Mutants of a minibinder against a CASTOR ACT domain-containing protein

The starting design was a 74-residue minibinder that paired two of its strands with strands of a CASTOR ACT domain-containing protein and rested a helix against a target helix. All structures and binding outcomes described here were computed, not measured.

Target sequence: MKKPEDYFNNGEVYVWKETFAVAKSKKPLPDAVVTIQDKNEITVIIDQEKLEAHKDDLVEIDKDWKIITFDMLLPLDMVGWIAKVSDILADEKISILILSAYSTDHVLVKTSDLEKAVNKLQSMGCRISEK

Starting design: MTPRERALRRTAFLVRRDAERRRAEVYVLHLLDQGEDGTMDAPVLAPPIHVPVSGVEAAVEQLMEEGVRQLIAQ

Backbone model:
């Protein structure tokens, strides 16, 4: 069984070209990349350039996030991977959002923290590109 | 595919970690659909767990088992 750090060595990682906002919304938005429905609120992750089109539905807007996507095969044991990613970026004192599913893994960092995050991932052996 | 494997494929996690406060919120989500365009629609399956950052691994493990149990029961 591969340890989480084994996935970082030669792991393919890409940074999205867009800058995103994490926002509360009154309803799901068709333009959002991610929609997370909680009991009393909806959180969306959406391209900052699309905010104006939805301003009447958006309540709390947290701008200047970058998405880092891990384009690699992961085992069904997501617990170890989530824990490892959280730990390695904690050493850099970066606030993060980890969004992990069976076939999709994203980490969001503030734009001001992107260089530190990328440098740390590269030091772990990741190959970084931009898409 | 076992029922557990099927449930895990419909499970997602959100971990929100605040570096300044050294605390995290951990959510288990029901992955209803992942569109071909990469969009994700994932309602929350259970109340989130608030922990120190050192507790994230245990919180994810706890919520994974709860989420799997709920999805298998459906």
């Amino acid at each position: 069984m591969k340890k989480p750090e084994d996935y970082f060595n030669n792991g393919e990682v890409y940074v999205w070209k867009e800058t995103f906002a994490v926002a509360k919304s009154k309803k799901p938005l068709p333009d959002a990349v991610v929609t997370i429905q909680d009991k009393n609120e909806i959180t969306v992750i959406i391209d900052q350039e699309k905010l104006e089109a939805h301003k009447d539905d958006l309540v709390e807007i947290d701008k200047d996030w970058k998405i880092i996507t891990f384009d690699m095969l992961l085992p069904l044991d997501m617990v170890g991977w989530i824990a490892k990613v959280s730990d390695i970026l904690a050493d850099e004192k970066i606030s993060i959002l980890i969004l992990s599913a069976y076939s999709t893994d994203h980490v969001l960092v503030k734009t001001s923290d992107l260089e530190k995050a990328v440098n740390k991932l590269q030091s772990m052996g990741c190959r970084i590109s931009e898409k | 595919m076992t029922p557990r494997e099927r449930a895990l494929r419909r499970t997602a996690f959100l971990v929100r970690r605040d570096a300044e406060r050294r605390r995290a919120e951990v959510y288990v989500l029901h992955l209803l659909d992942q569109g071909e365009d990469g969009t994700m629609d994932a309602p929350v399956l259970a109340p989130p767990i608030h922990v120190p950052v050192s507790g994230v691994e245990a919180a994810v493990e706890q919520l994974m088992e709860e989420g799997v149990r709920q999805l298998i029961a459906q």

In the binder's first strand, Phe13, Val15 and Arg17 formed backbone hydrogen bonds with target Ser100, Ile98 and Ile96. In its third strand, Met40, Ala42 and Val44 paired with the target strand spanning Val33 to Gln37. Its second helix covered target Val79, Ile82 and Ala83. Each binder mutant was made from, and compared with, the best design up to that point, termed the parent sequence.

With phenylalanine 13 changed to methionine and arginine 17 to phenylalanine, predicted binding was essentially untouched. Both first-strand residues kept their backbone pairing. Met13 retained target Ile82 but lost Met78, while Phe17 stayed against target Ala90 and Ile96 without arginine's hydrogen bonds to the target backbone. Those bonds therefore appeared dispensable. The parent sequence was retained.

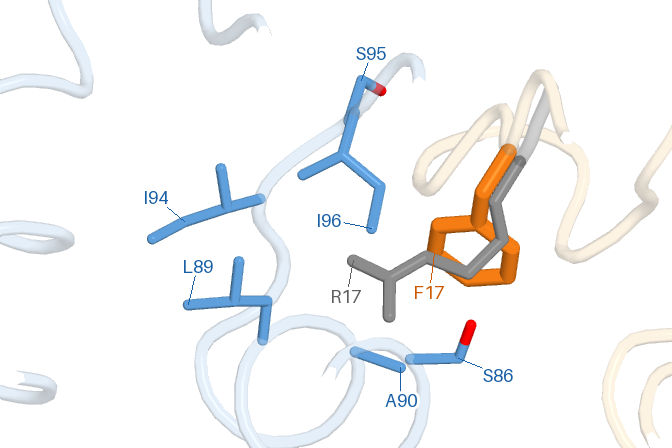
Arginine 17 to phenylalanine, with the old side chain gray, the new one orange, and target residues including Ala90 and Ile96 blue. Each close-up shows one of several predicted models, with close polar atoms joined by dashes; some don't hold up in repeat predictions, and the text doesn't count them.

For leucine 31 to tyrosine with alanine 42 to glycine, the computed binding verdict was strongly unfavorable. Second-strand Leu31 had grazed target Ala101, and Ala42 had paired with target Thr35. The mutant could not be placed reliably on the target. Flexible glycine may have destabilized the third strand, although its effect was not separable from the tyrosine's.

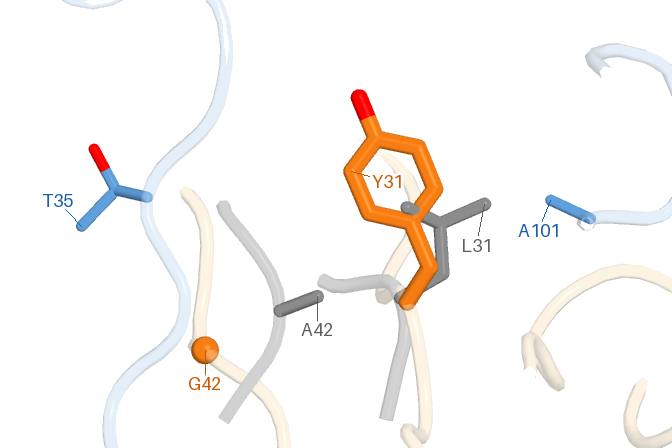
Alanine 42 to glycine and leucine 31 to tyrosine, overlaid on the parent pose near target Thr35 and Ala101.

Valine 44 to arginine and glutamate 57 to valine yielded a much looser predicted binder. Val44 had paired with target Gln37 and contacted Asp38, while Glu57 in the binder's second helix had met target Ala83. No dependable arrangement emerged for the mutant, so the loss could not be traced to either site.

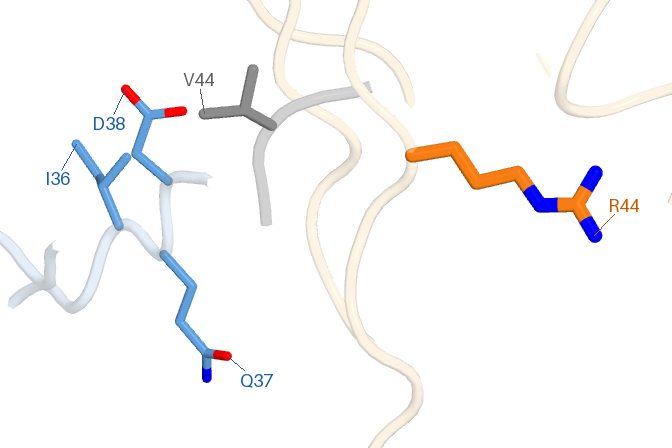
Valine 44 to arginine, overlaid on the parent pose beside target Ile36, Gln37 and Asp38.

Carrying valine 15 to leucine and valine 44 to methionine, the binder formed a far weaker modelled interaction than the parent sequence. The valines had paired with target Ile98 and Gln37, respectively, and the mutant's placement was uncertain. Valine's beta-branched side chain favors an extended backbone, and losing it from both pairing strands at once may have been costly.

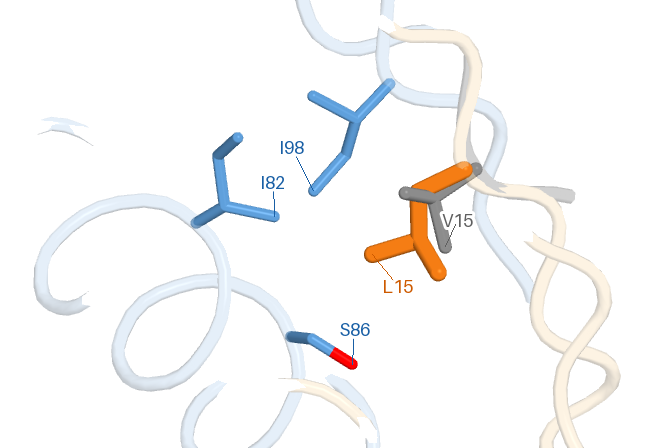
Valine 15 to leucine, with target Ile82, Ser86 and Ile98.

With aspartate 18 to tyrosine and aspartate 41 to tyrosine, the binder was expected to bind much less avidly. These first- and third-strand aspartates had only brushed target Ser95 and Thr35. Such marginal contacts did not explain the loss, and the tyrosines could not be positioned with confidence.

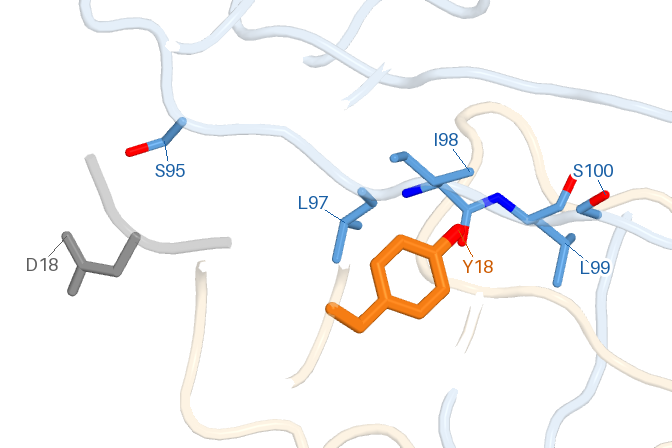
Aspartate 18 to tyrosine, overlaid on the parent pose near target Ser95 and Leu97.

Tyrosine 27 to glutamate and methionine 40 to tryptophan left the predicted hold on the target far looser. Second-strand Tyr27 had lightly touched target Asp38, while Met40 had paired with target Val33 and Thr35 and rested on Leu99. Repulsion between the new glutamate and target Asp38 was one possible cause, but there was no trustworthy pose to confirm it.

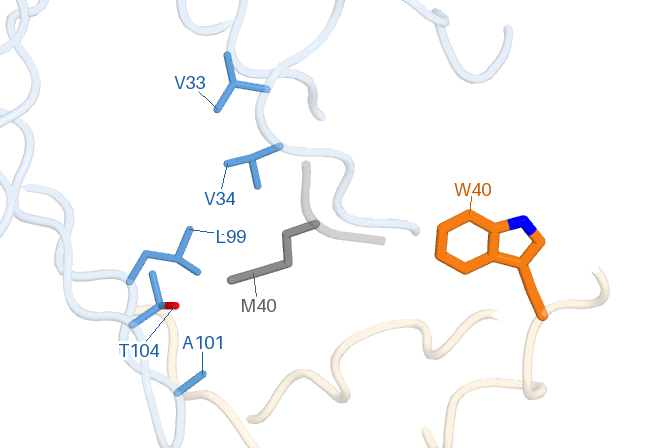
Methionine 40 to tryptophan, overlaid on the parent pose among target Val34, Leu99 and Ala101.

When alanine 12 was changed to serine and phenylalanine 13 to tyrosine, predicted binding was severely compromised. Ala12 had sat against target Ala101, and Phe13 against target Met78 and Ile82. The new contacts were unresolved. Each mutation added a hydroxyl at a nonpolar contact, where burial without a hydrogen-bond partner would plausibly carry a penalty.

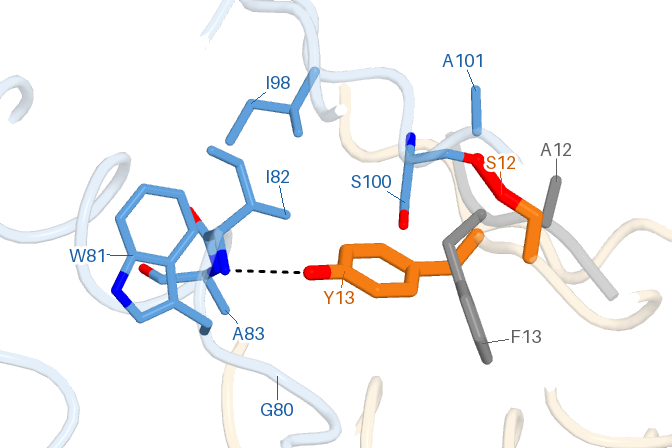
Phenylalanine 13 to tyrosine and alanine 12 to serine, near target Ile82, Ser100 and Ala101.

For glutamine 34 to glutamate with methionine 40 to leucine, the modelled verdict was strongly unfavorable. Second-strand Gln34 had hydrogen-bonded to target Thr104, whereas Glu34 made no persistent contact. Leu40 kept the backbone pairing but shifted from target Leu99 to Val34. Replacing a neutral amide with a charged group unable to donate hydrogen bonds may have contributed to the loss.

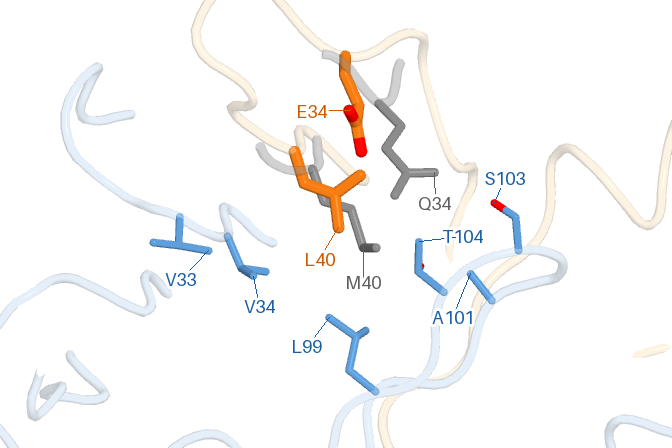
Methionine 40 to leucine and glutamine 34 to glutamate, near target Val34, Leu99 and Thr104.

Arginine 17 to valine and methionine 40 to leucine yielded a tighter predicted binder, which became the parent sequence. Val17 gave up arginine's side-chain hydrogen bonds and settled against target Ser86 and Ile96, while Leu40 again met target Val34. Binder Ala19 gained contact with target Ala90, and binder Arg22 formed salt bridges with target Asp87 and Asp91, although binder Leu14 lost target Leu97. A compact, uncharged residue at 17 may have let Arg22 approach those acids. The presence of Leu40 here also implicated Glu34 in the preceding loss.

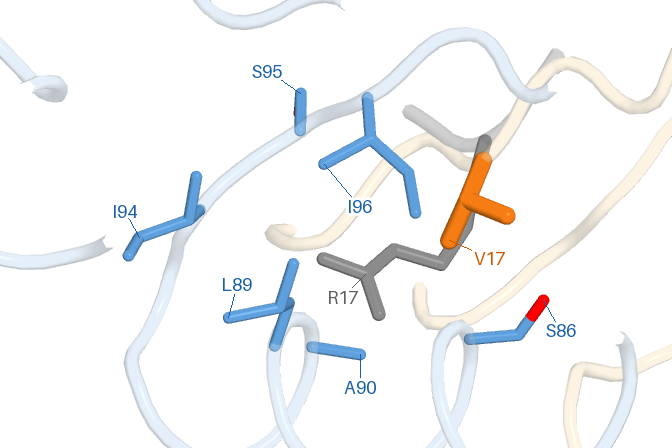
Arginine 17 to valine, near target Ser86, Ala90 and Ile96.

Carrying arginine 9 to leucine and alanine 42 to tyrosine, the binder formed a computed interaction that roughly matched that of the parent sequence. First-helix Leu9 still touched target Tyr102 but lacked arginine's hydrogen bond to it. Tyr42 preserved the strand pairing and added contacts with target Val34, Ile36 and Leu99. The loss and gain may have cancelled, and neither mutation was kept.

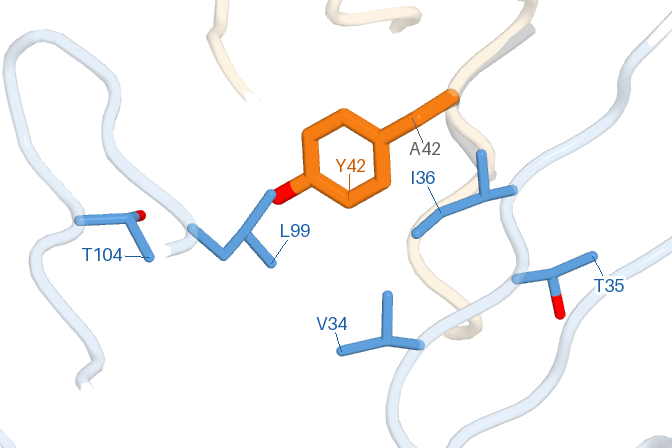
Alanine 42 to tyrosine, among target Val34, Ile36 and Leu99.

With arginine 23 to lysine and aspartate 41 to threonine, the binder was expected to bind much as before. Second-strand position 23 made no lasting target contact with either side chain, and Thr41, like the aspartate, only skimmed target Thr35 and Gln37. The parent sequence stood.

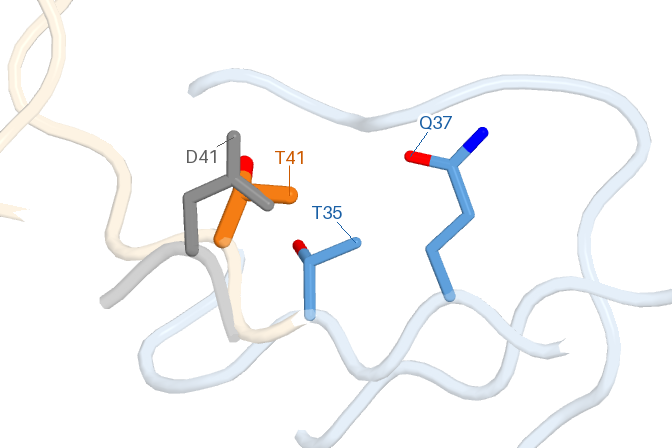
Aspartate 41 to threonine, beside target Thr35 and Gln37.

Valine 17 to isoleucine and leucine 40 to methionine left the predicted hold about as it was, and were not adopted. Ile17 kept valine's contacts and added a backbone hydrogen bond to target Ser95, while Met40 touched target Thr104 as well as Val34. Binder Gln34 gained hydrogen bonds to target Ser103 and Thr104, but binder Ala42 lost its bond to target Gln37. Since methionine returned without evident cost, the earlier gain probably arose at position 17.

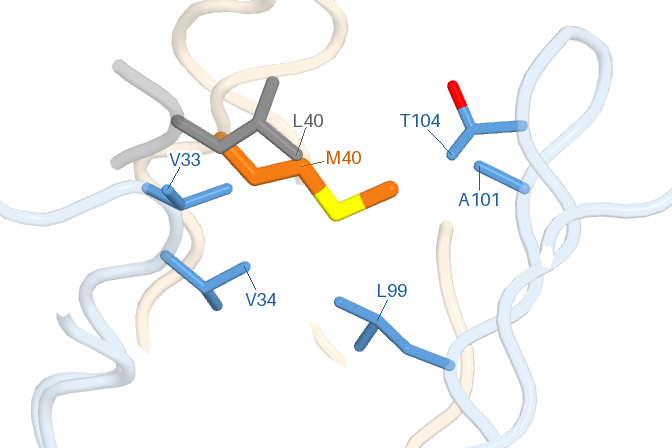
Leucine 40 to methionine, near target Val34, Leu99 and Thr104.

When aspartate 41 was changed to threonine and proline 43 to arginine, predicted binding improved, and this mutant became the parent sequence. Both third-strand positions remained peripheral, with Thr41 grazing target Thr35 and Arg43 grazing target Gln37, so contacts did not explain the gain. Thr41 had brought no benefit alongside Lys23, which pointed to position 43 or the combination. Removing proline, which fits poorly in strands, may have steadied the pairing on either side.

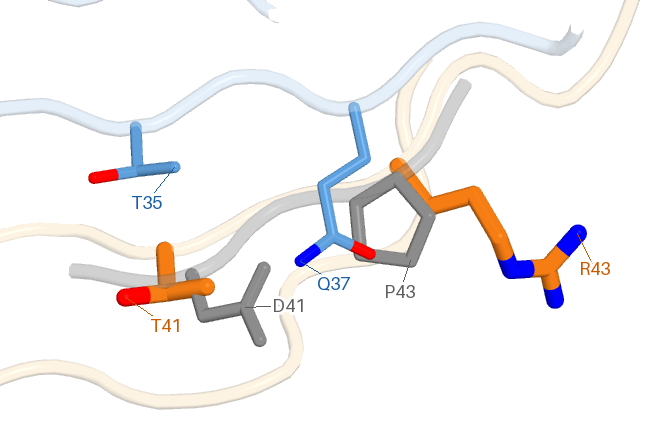
Aspartate 41 to threonine and proline 43 to arginine, beside target Thr35 and Gln37.

For aspartate 18 to alanine with glycine 38 to serine, the computed verdict was neutral, and the parent sequence was unchanged. Position 18 stayed in faint contact with target Ser95. In the third strand, Ser38 exchanged glycine's backbone hydrogen bond to target His106 for contact with target Trp16, suggesting that this bond was not essential.

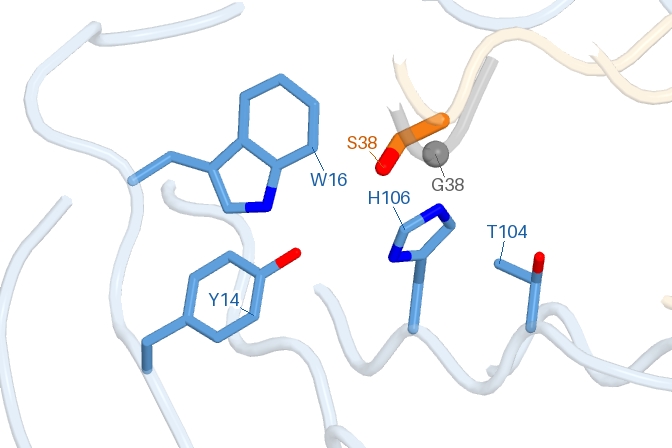
Glycine 38 to serine, near target Trp16 and His106.

Leucine 40 to tryptophan and glutamate 61 to phenylalanine yielded a binder predicted to be about equivalent to the parent sequence, which was retained. Trp40 kept the backbone pairing and target Leu99, and also reached target Val34, Ser100 and Ala101. Second-helix position 61 remained at the fringe of target Val79. The tolerance of tryptophan here suggested that Glu27 had driven the earlier loss, although the backgrounds differed.

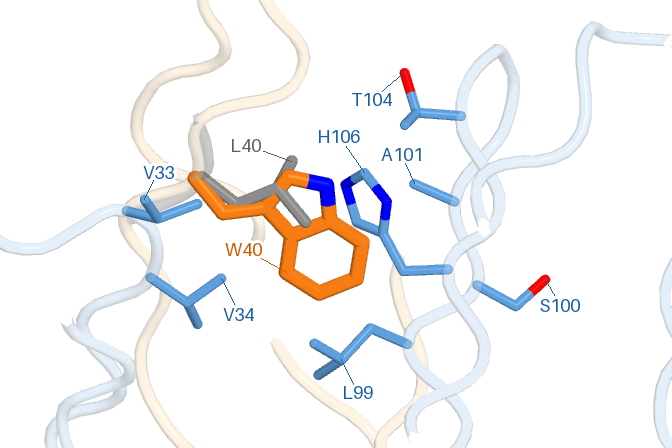
Leucine 40 to tryptophan, among target Val34, Leu99, Ser100 and Ala101.

Carrying proline 3 to alanine and leucine 40 to phenylalanine, the binder formed a modelled interaction comparable to that of the parent sequence. First-helix position 3 had no stable target contact before or after. Phe40 added target Val34 and Ala101 to leucine's contacts, so this nonpolar patch appeared to accept extra bulk without rewarding it. Neither mutation was carried forward.

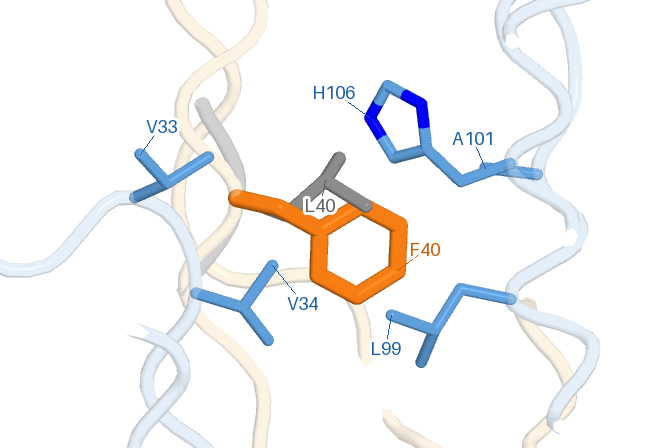
Leucine 40 to phenylalanine, among target Val34, Leu99 and Ala101.

With glycine 38 to asparagine and valine 44 to tyrosine, the binder was expected to bind about as avidly as before, and the parent sequence was kept. Asn38 preserved the bond to target His106 and added one to target Tyr14. Tyr44 maintained the backbone pairing and extended its contact from target Asp38 to Ile36 and Gln37. Valine thus did not seem to be required at position 44.

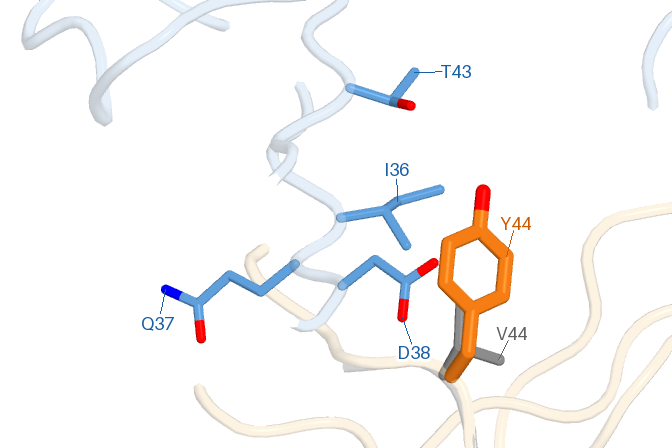
Valine 44 to tyrosine, beside target Ile36, Gln37 and Asp38.

The best design overall combined arginine 17 to valine, methionine 40 to leucine, aspartate 41 to threonine and proline 43 to arginine. It ranked far above the starting design in predicted binding, and its interface was modelled with confidence.

Final design: MTPRERALRRTAFLVRVDAERRRAEVYVLHLLDQGEDGTLTARVLAPPIHVPVSGVEAAVEQLMEEGVRQLIAQ

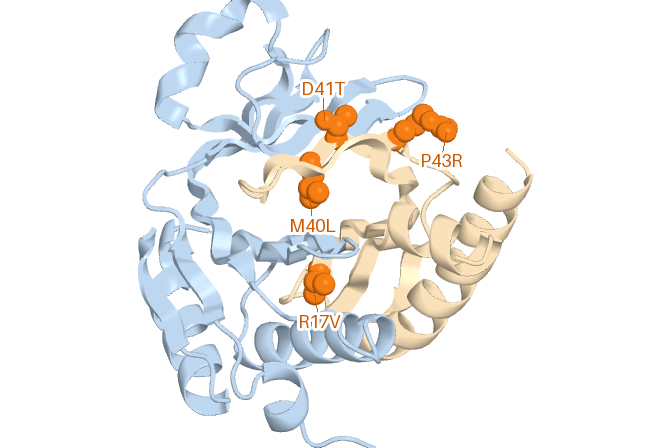
The final complex, with the target pale blue, the binder pale orange, and side chains differing from the start as orange spheres.

Overall, the predictions favored a binder with two regular pairing strands, bonded to the target through positions 13, 15 and 17 and positions 40, 42 and 44. The preferred first strand had nonpolar Ala12, Phe13 and Val15, with valine or isoleucine at 17 and nearby binder Arg22 reaching target Asp87 and Asp91. The third strand accommodated leucine, methionine, phenylalanine or tryptophan at 40 and either a small aliphatic residue or tyrosine at 42 and 44, and it fared best with Thr41 and Arg43. Binder Gln34 supplied a neutral hydrogen-bonding group, while binder Val60 and Met64, which were never varied, gave the target helix nonpolar cover. Extra aromatic contacts brought no clear predicted gain. As far as paired mutations could show, the predictions favored avoiding glycine at 42, proline at 43, hydroxyls at 12 and 13, glutamate at 27 or 34, tyrosines at both 18 and 41, Arg44 with Val57, and the simultaneous loss of Val15 and Val44.